# Fitting a minibinder to a Ciona lectin-domain protein

The surface this binder covers is one face of a long helix, together with the strands and loops beside its far end, on a C-type lectin domain-containing protein from Ciona intestinalis. The binder has 63 residues, arranged as an N-terminal loop and three helices.

Target sequence: MLLVASSIVVATAEYLVCKSINEVFYSRDINTPHNSTGIRGPPGRPGKRGPTGTVGNPGPVGPPAAVDWDRVETKIRQLVENYTRCSGLIYHGRCIKLIYTAGYGTTKQESENTCHFYNGQLIDIESNEMYDLVYNYVKNAWNSYVDVNLDYVQVWLASTYENNMVRIRNGSSGYVEWYFGYPSSNVDHNVLATTVAIKPIRTRTGMFNIYPSHNRPVPLCEFPL

Starting binder: MSGAFSGLSEEEFRQIIQILARIVRDPNNPFYQRLVDILRSEGLTEDQIRDFLDWILAEAAAQ

Predicted starting complex, target first:
Amino acid sequence: MLLVASSIVVATAEYLVCKSINEVFYSRDINTPHNSTGIRGPPGRPGKRGPTGTVGNPGPVGPPAAVDWDRVETKIRQLVENYTRCSGLIYHGRCIKLIYTAGYGTTKQESENTCHFYNGQLIDIESNEMYDLVYNYVKNAWNSYVDVNLDYVQVWLASTYENNMVRIRNGSSGYVEWYFGYPSSNVDHNVLATTVAIKPIRTRTGMFNIYPSHNRPVPLCEFPL
Amino acid sequence: MSGAFSGLSEEEFRQIIQILARIVRDPNNPFYQRLVDILRSEGLTEDQIRDFLDWILAEAAAQ
């Protein structure tokens, strides 16, 4: 039984879901861009005390302290295990996975519950580039392991729509690319989903606002690595 | 019993990515082979190891 250190793992439902969707793995060439705020180097350890002297031995501190490898190795193994366990899209330190049982759509609350059951959450879309990557991931995942003949699929997003603004979980403005004819002006249509075209005959795509009890979309979750 | 991701904290993730990036950027780093050995022990092929190292560098640049 592989466990990430100190994780509590719920076995049965997770096993069934993982089995059904983890048989398909998609390209890793979707690695993220790049704009960095470059954080240099690990935090240095203060020299374990060093010193002898009286006061004011800040130490002839050297360079960034040698990393305590034993402590770091445990976290490296955890990162690697999560990375290799991600059968979905890896984006900016997150694993994005479509969670689907054949022929089943969910309300937004049911999809949130599904993601939370696996210690994740519904996806927030941050940018056009992220949307394009996610869109292609969902399309490929659907075509590769779902034996359902659909022209398109719908997936839930975490974002909301109120006062003509799309907002992600932290309250910031969210990225939106509206499906033709959207947004809906009905104030009860306060949550978002996106369409993903599966067959070439389906030429329109995009996001749409709808009521939360709409039950056609499937869960699209993100998990920290 | 595990498929659940057990995420690192945001601070732990940032620290680990930067540590790994320093190792990956310096081919003479004495921890480079230890990193590769960990990746092999987790079952990655040589191509997957290369992809992981590239991902580390991209992720560090994004921070």

All structures and binding effects here are computed predictions, not experimental findings. Each mutant is made from the baseline, the best design so far, and compared with it. Mutations are always in the binder.

## 1. F5->W

With F5->W, the binder's predicted hold is far looser. F5, in the N-terminal loop, nestles among target N82, R85, C86, C95 and F223, whereas the mutant cannot be placed reliably. The larger ring may not fit as the binder currently sits.

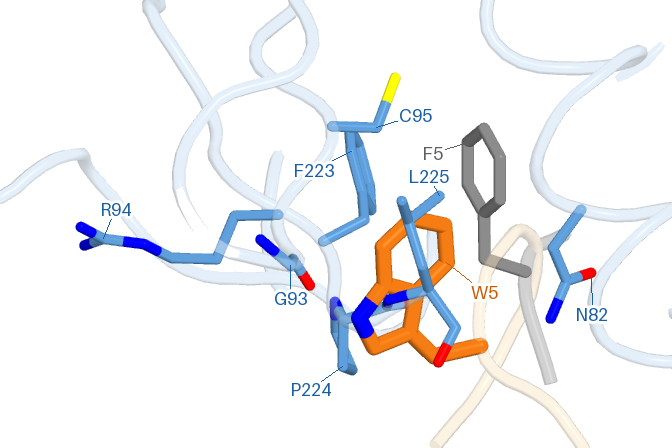
F5->W is overlaid on the earlier pose near target N82, C95 and F223, with the old side chain gray, the new one orange and target residues blue. Throughout, dashed lines are the polar contacts of just the one model drawn; the text counts only contacts that most of the models share.

## 2. L35->Y and A62->M

When L35->Y and A62->M are applied, binding should weaken. In helix 2, Y35 rests against target I76, which leucine only grazes. In helix 3, M62 loses alanine's faint touch on target H92. The binder shifts, and neither mutation can be blamed separately.

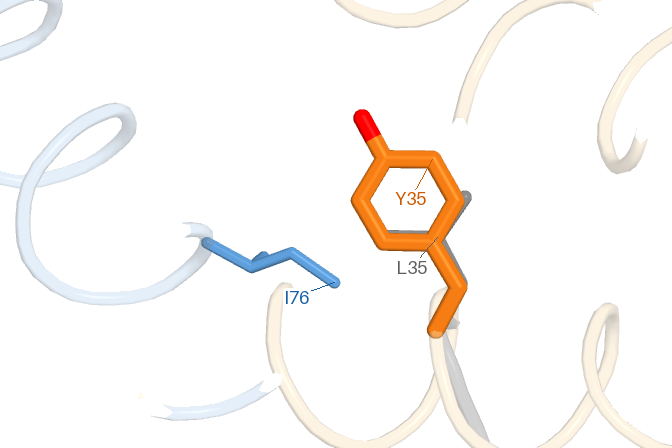
L35->Y is shown beside target I76.

## 3. E12->I and R34->Y

The modelled grip of the E12->I, R34->Y mutant is about the same as before. Salt bridges to target K75 and E73 disappear, and the binder docks differently, with I12 against target D29 and Y34 against target L79. New packing may offset the loss, but the baseline stays.

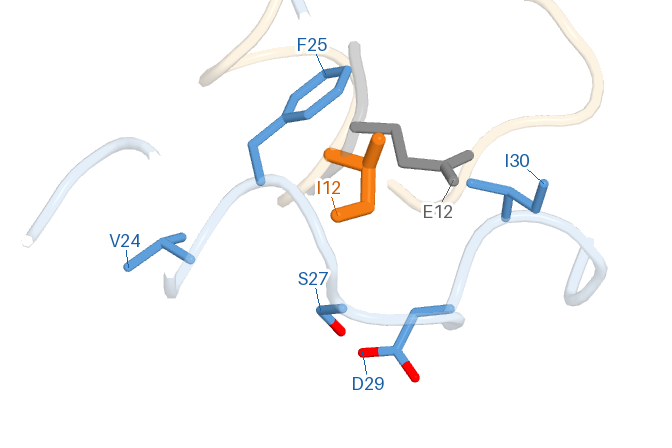
E12->I is shown near target F25, D29 and I30.

## 4. G3->S and N28->D

Against the baseline, G3->S with N28->D is predicted to make a far poorer binder. Neither loop position has a steady target partner beforehand, and the mutant finds no dependable placement, so contacts do not explain the result.

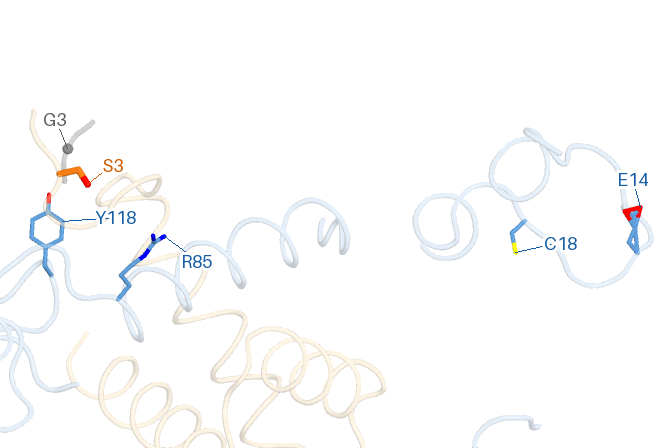
G3->S is shown near target R85 and Y118.

## 5. I16->L and F31->D

Pairing I16->L with F31->D loosens the computed hold. In a different pose, L16 in helix 1 keeps target K75 but trades I76 for L79. In helix 2, D31 still meets target W69 and hydrogen-bonds to it, though perhaps without making up for the lost aromatic ring.

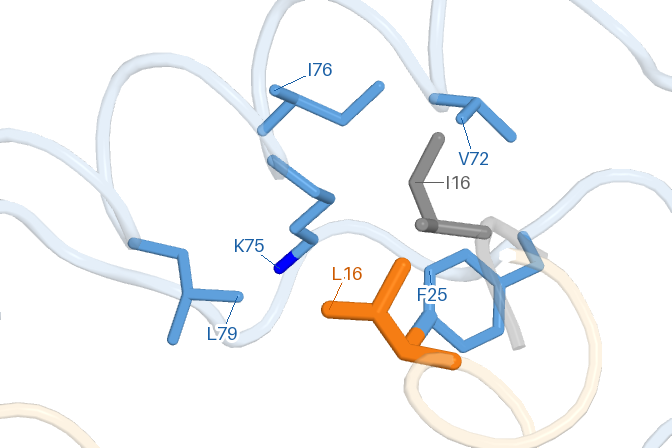
I16->L is shown with target K75, I76 and L79.

## 6. F31->S

With F31->S alone, binding should weaken sharply. Serine still touches target W69, but the binder sits differently. The broad phenylalanine ring probably helps locate this version of the binder against the tryptophan.

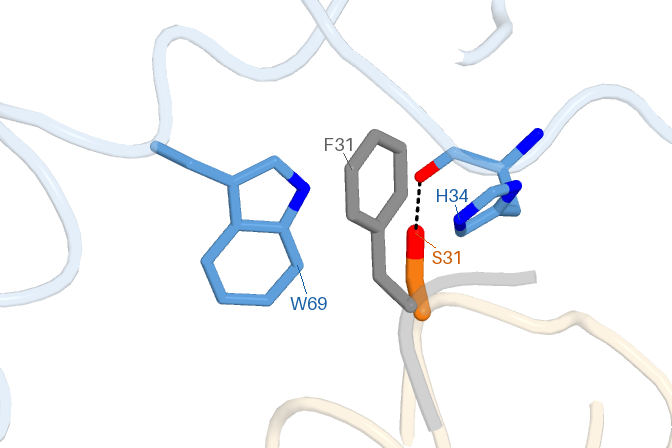
F31->S is shown with target H34 and W69.

## 7. F52->V

The F52->V mutant's predicted grip is looser than before. F52 in helix 3 lies against target V80 and Y83, while valine, in a different pose, merely brushes target W69. It is probably too short to fill the original hydrophobic site.

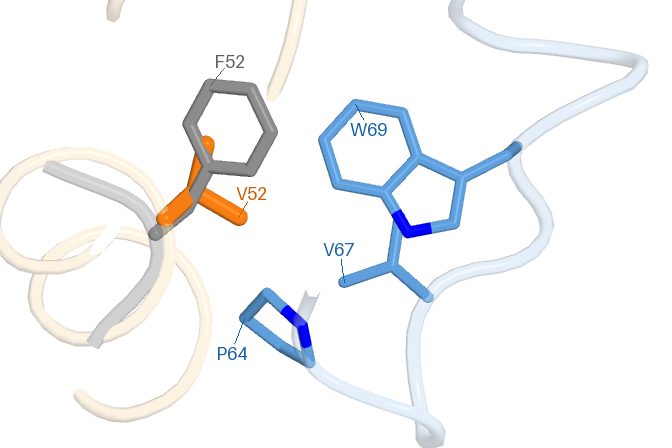
F52->V is shown near target P64, V67 and W69.

## 8. A4->G

A4->G is predicted to give a better binder, and it becomes the baseline. Like alanine, glycine only skims target R85, Y118 and N119, and now F25 too. The binder shifts, and its distant E59 gains a hydrogen bond to target H92. Glycine's backbone freedom may let the loop, and the helices behind it, settle more comfortably.

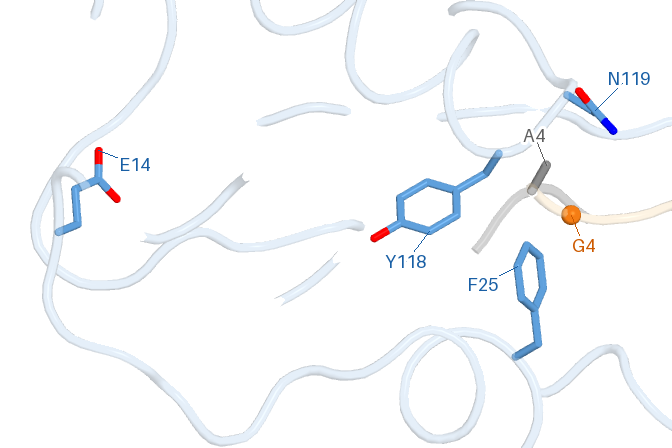
A4->G is shown near target F25, Y118 and N119.

## 9. F5->W and I16->L

Adding F5->W and I16->L makes the modelled hold far looser. W5 leaves target R85, C86, C95 and F223 for L79, P224 and L225, keeping N82. Binder L16 extends from target K75 to I76 and L79, but backbone hydrogen bonds from binder S6 to target Q78 and binder L8 to target L225 break. The new contacts apparently cannot repay a displaced loop.

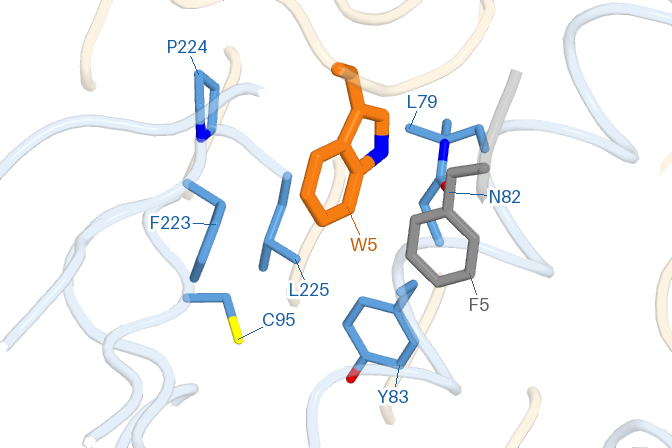
F5->W is shown with target L79, N82, P224 and L225.

## 10. F5->W and E42->H

When F5->W comes with E42->H, binding should weaken greatly. H42 in helix 2 leans on target V80 as glutamate does. W5 moves to target L79, N82 and L225, hydrogen-bonding to the L225 backbone, while binder S6 and L8 lose the same backbone bonds as in mutant 9. Again the loop looks dislodged.

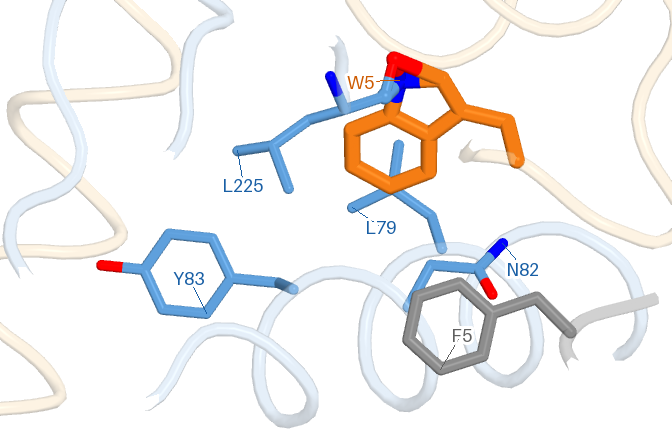
F5->W is shown among target L79, N82, Y83 and L225.

## 11. F5->W

With F5->W alone on the G4 baseline, the expected grip is far looser. Phenylalanine's seat between target N82 and F223 gives way to no trustworthy pose, so the neighbouring glycine is evidently not enough to accommodate tryptophan.

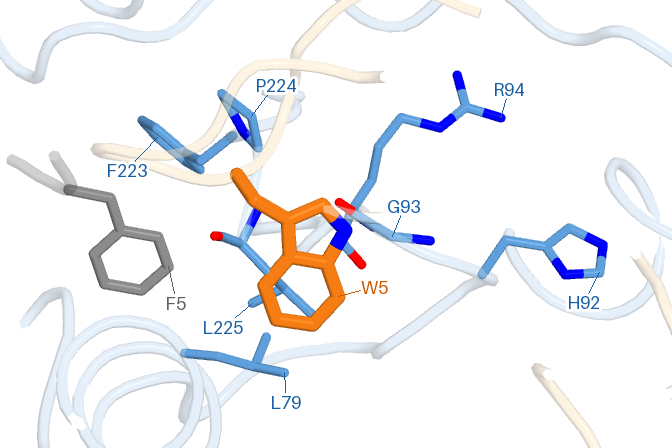
F5->W is overlaid on the earlier pose near target G93, F223 and L225.

## 12. F5->W and F31->S

F5->W with F31->S is predicted to leave a far poorer binder. The docking changes, with W5 outside phenylalanine's pocket, against target L79, N82, Y83 and L225, and S31 still on target W69. Each mutation has fared badly alone, and neither rescues the other.

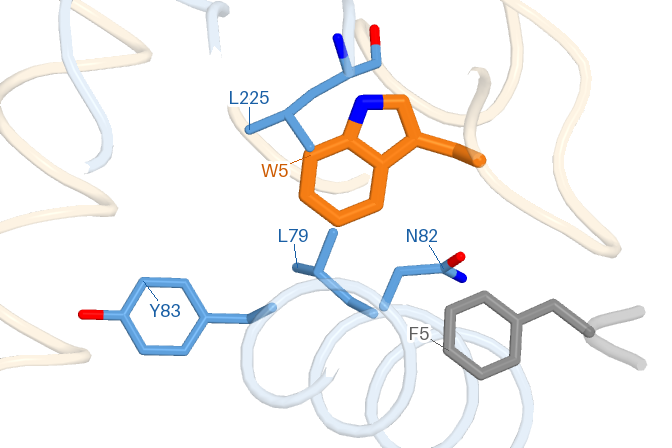
F5->W is shown beside target L79, N82, Y83 and L225.

## 13. D51->H

After D51->H, the computed hold is far looser. D51 in helix 3 makes only glancing contact with target Y83, and the mutant has no reliable pose. So slight a contact does not explain so large a loss.

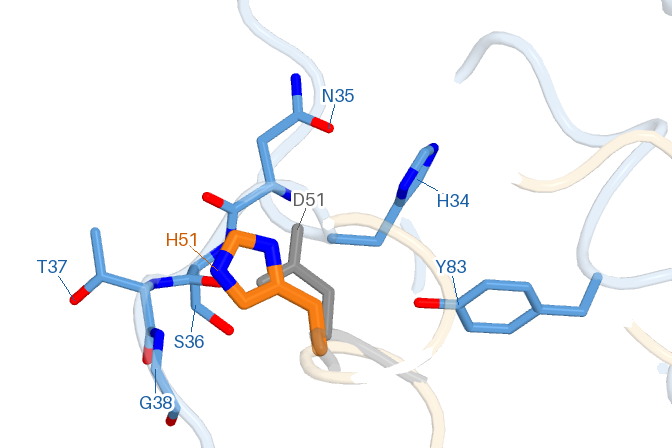
D51->H is overlaid on the earlier pose near target H34, S36 and Y83.

## 14. F31->S and E42->H

With F31->S and E42->H together, binding should weaken severely. In the baseline these helix 2 positions rest on target W69 and V80 respectively, but the mutant cannot be docked with confidence. Losing the ring could suffice, as in mutant 6, so histidine's share is unknown.

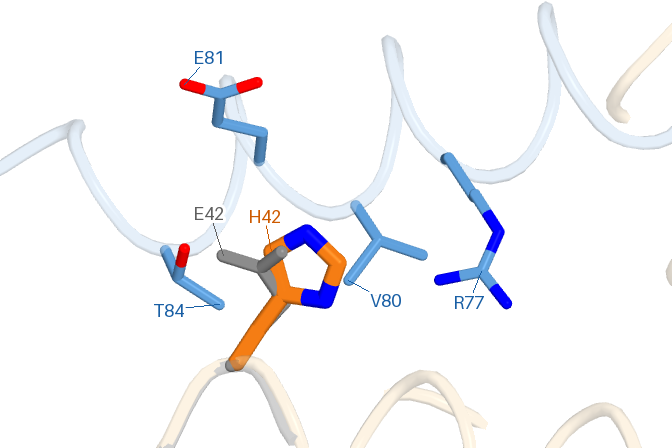
E42->H is overlaid on the earlier pose near target R77, V80 and E81.

## 15. F5->W and F13->Y

The F5->W, F13->Y mutant's predicted grip is tighter, and both mutations join G4 in the baseline. W5 now keeps all of phenylalanine's partners, adds packing and a hydrogen bond to target P224, at its backbone, and bonds through its own backbone to target N119. In helix 1, Y13 retains target L79 and G93 and also reaches H92 and L225. Binder S6 gains a hydrogen bond to target Q78.

Since F5->W alone fares badly on the same baseline, tyrosine may support a shifted pose in which the larger ring fits. F13->Y by itself is untested.

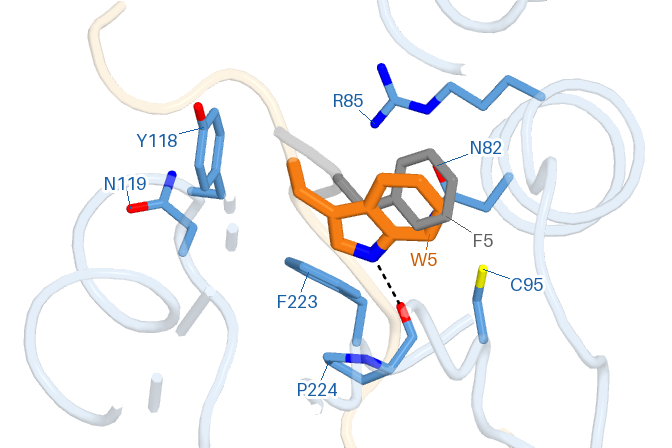
F5->W is shown among target N82, R85, N119, F223 and P224.

## 16. D54->A and E59->K

Against this baseline, D54->A with E59->K is predicted to make a far poorer binder. Position 54 in helix 3 has no lasting target contact either way. K59 loses glutamate's packing and hydrogen bond with target H92, and the pose changes. Lysine cannot accept a hydrogen bond, which is a plausible cause, though D54->A may contribute.

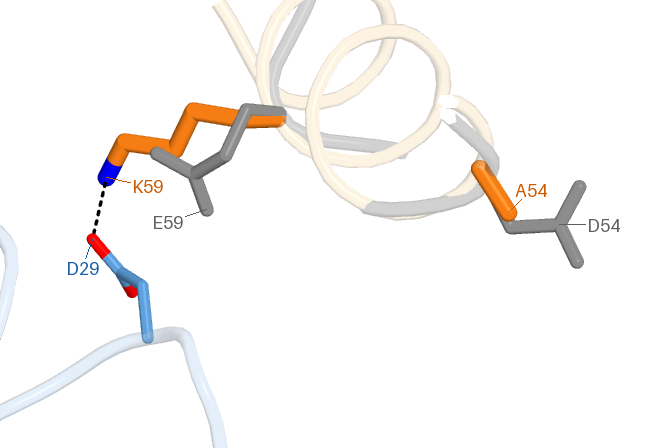
D54->A and E59->K are shown with target D29.

## 17. M1->N and F31->S

With M1->N and F31->S, the modelled hold is about unchanged, and the baseline stays. Binder position 1 has no steady partner before or after, while S31 keeps touching target W69 and adds a hydrogen bond. As the binder shifts, its S41 and E42 gain a hydrogen bond and a salt bridge to target R77, but its Y13 packing and E59 hydrogen bond with target H92 go, as does I38's contact with target V80. These changes seem to cancel.

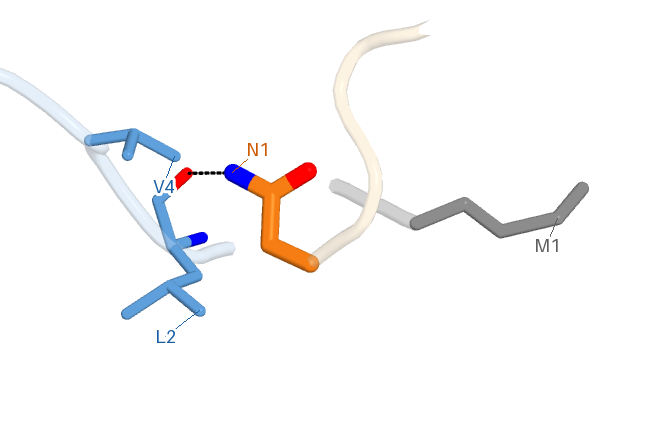
M1->N is shown near target L2 and V4.

## 18. I17->E

When I17->E is applied, binding should weaken drastically. I17 in helix 1 lightly touches target L79, and the mutant has no convincing placement. A charge beside this hydrophobic surface may be costly, or may disturb the binder's own core.

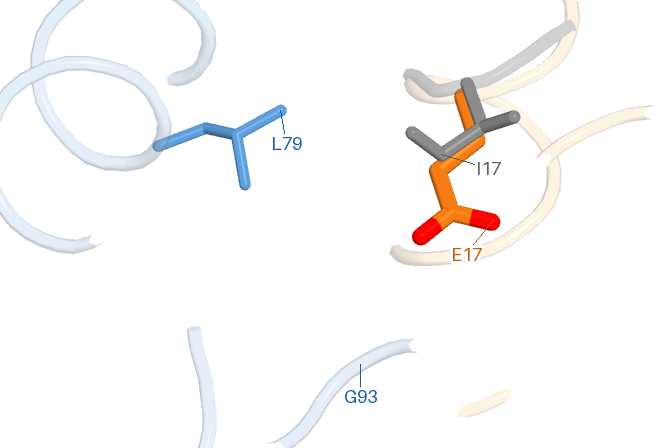
I17->E is overlaid on the earlier pose near target L79 and G93.

## What this target wants

The best design is mutant 15, carrying A4->G, F5->W and F13->Y. It is predicted to bind far better than the start, with a confidently modelled interface.

Final binder: MSGGWSGLSEEEYRQIIQILARIVRDPNNPFYQRLVDILRSEGLTEDQIRDFLDWILAEAAAQ

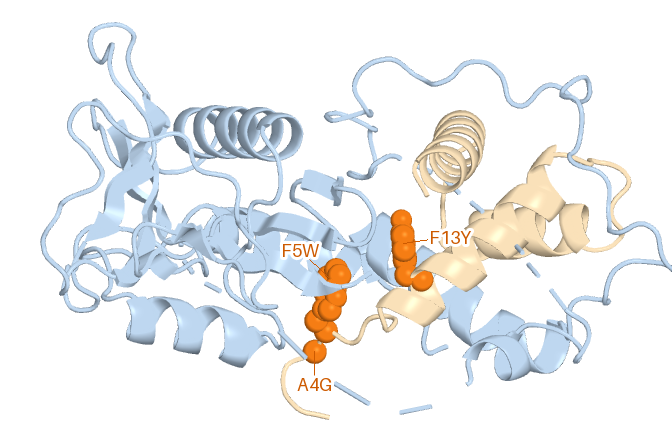
The final complex shows the target in pale blue and the binder in pale orange, with orange spheres marking A4->G, F5->W and F13->Y.

The predictions favor hydrophobic cover along the target helix: binder I16 and L20 on target I76, I23 and F31 on target W69, I38, L39 and F52 on target V80, and W55 on target L79 and Y83. Around this, binder E12 and R34 pair with target K75 and E73, although a redocked mutant does about as well without them. Binder position 59 appears to suit a hydrogen-bond acceptor facing target H92.

In the binder's N-terminal loop, they favor glycine at 4, backbone hydrogen bonds from S6 and L8, and an aromatic ring at 5 seated among target N82, R85, C95 and F223. Tryptophan there is favored only alongside tyrosine at 13.

The predictions argue against shrinking binder F52, charging position 17, or putting histidine at 51, and against the pairs G3->S with N28->D, L35->Y with A62->M, and D54->A with E59->K. Phenylalanine is the safer choice at binder position 31, since serine is tolerated only in the final background, together with M1->N.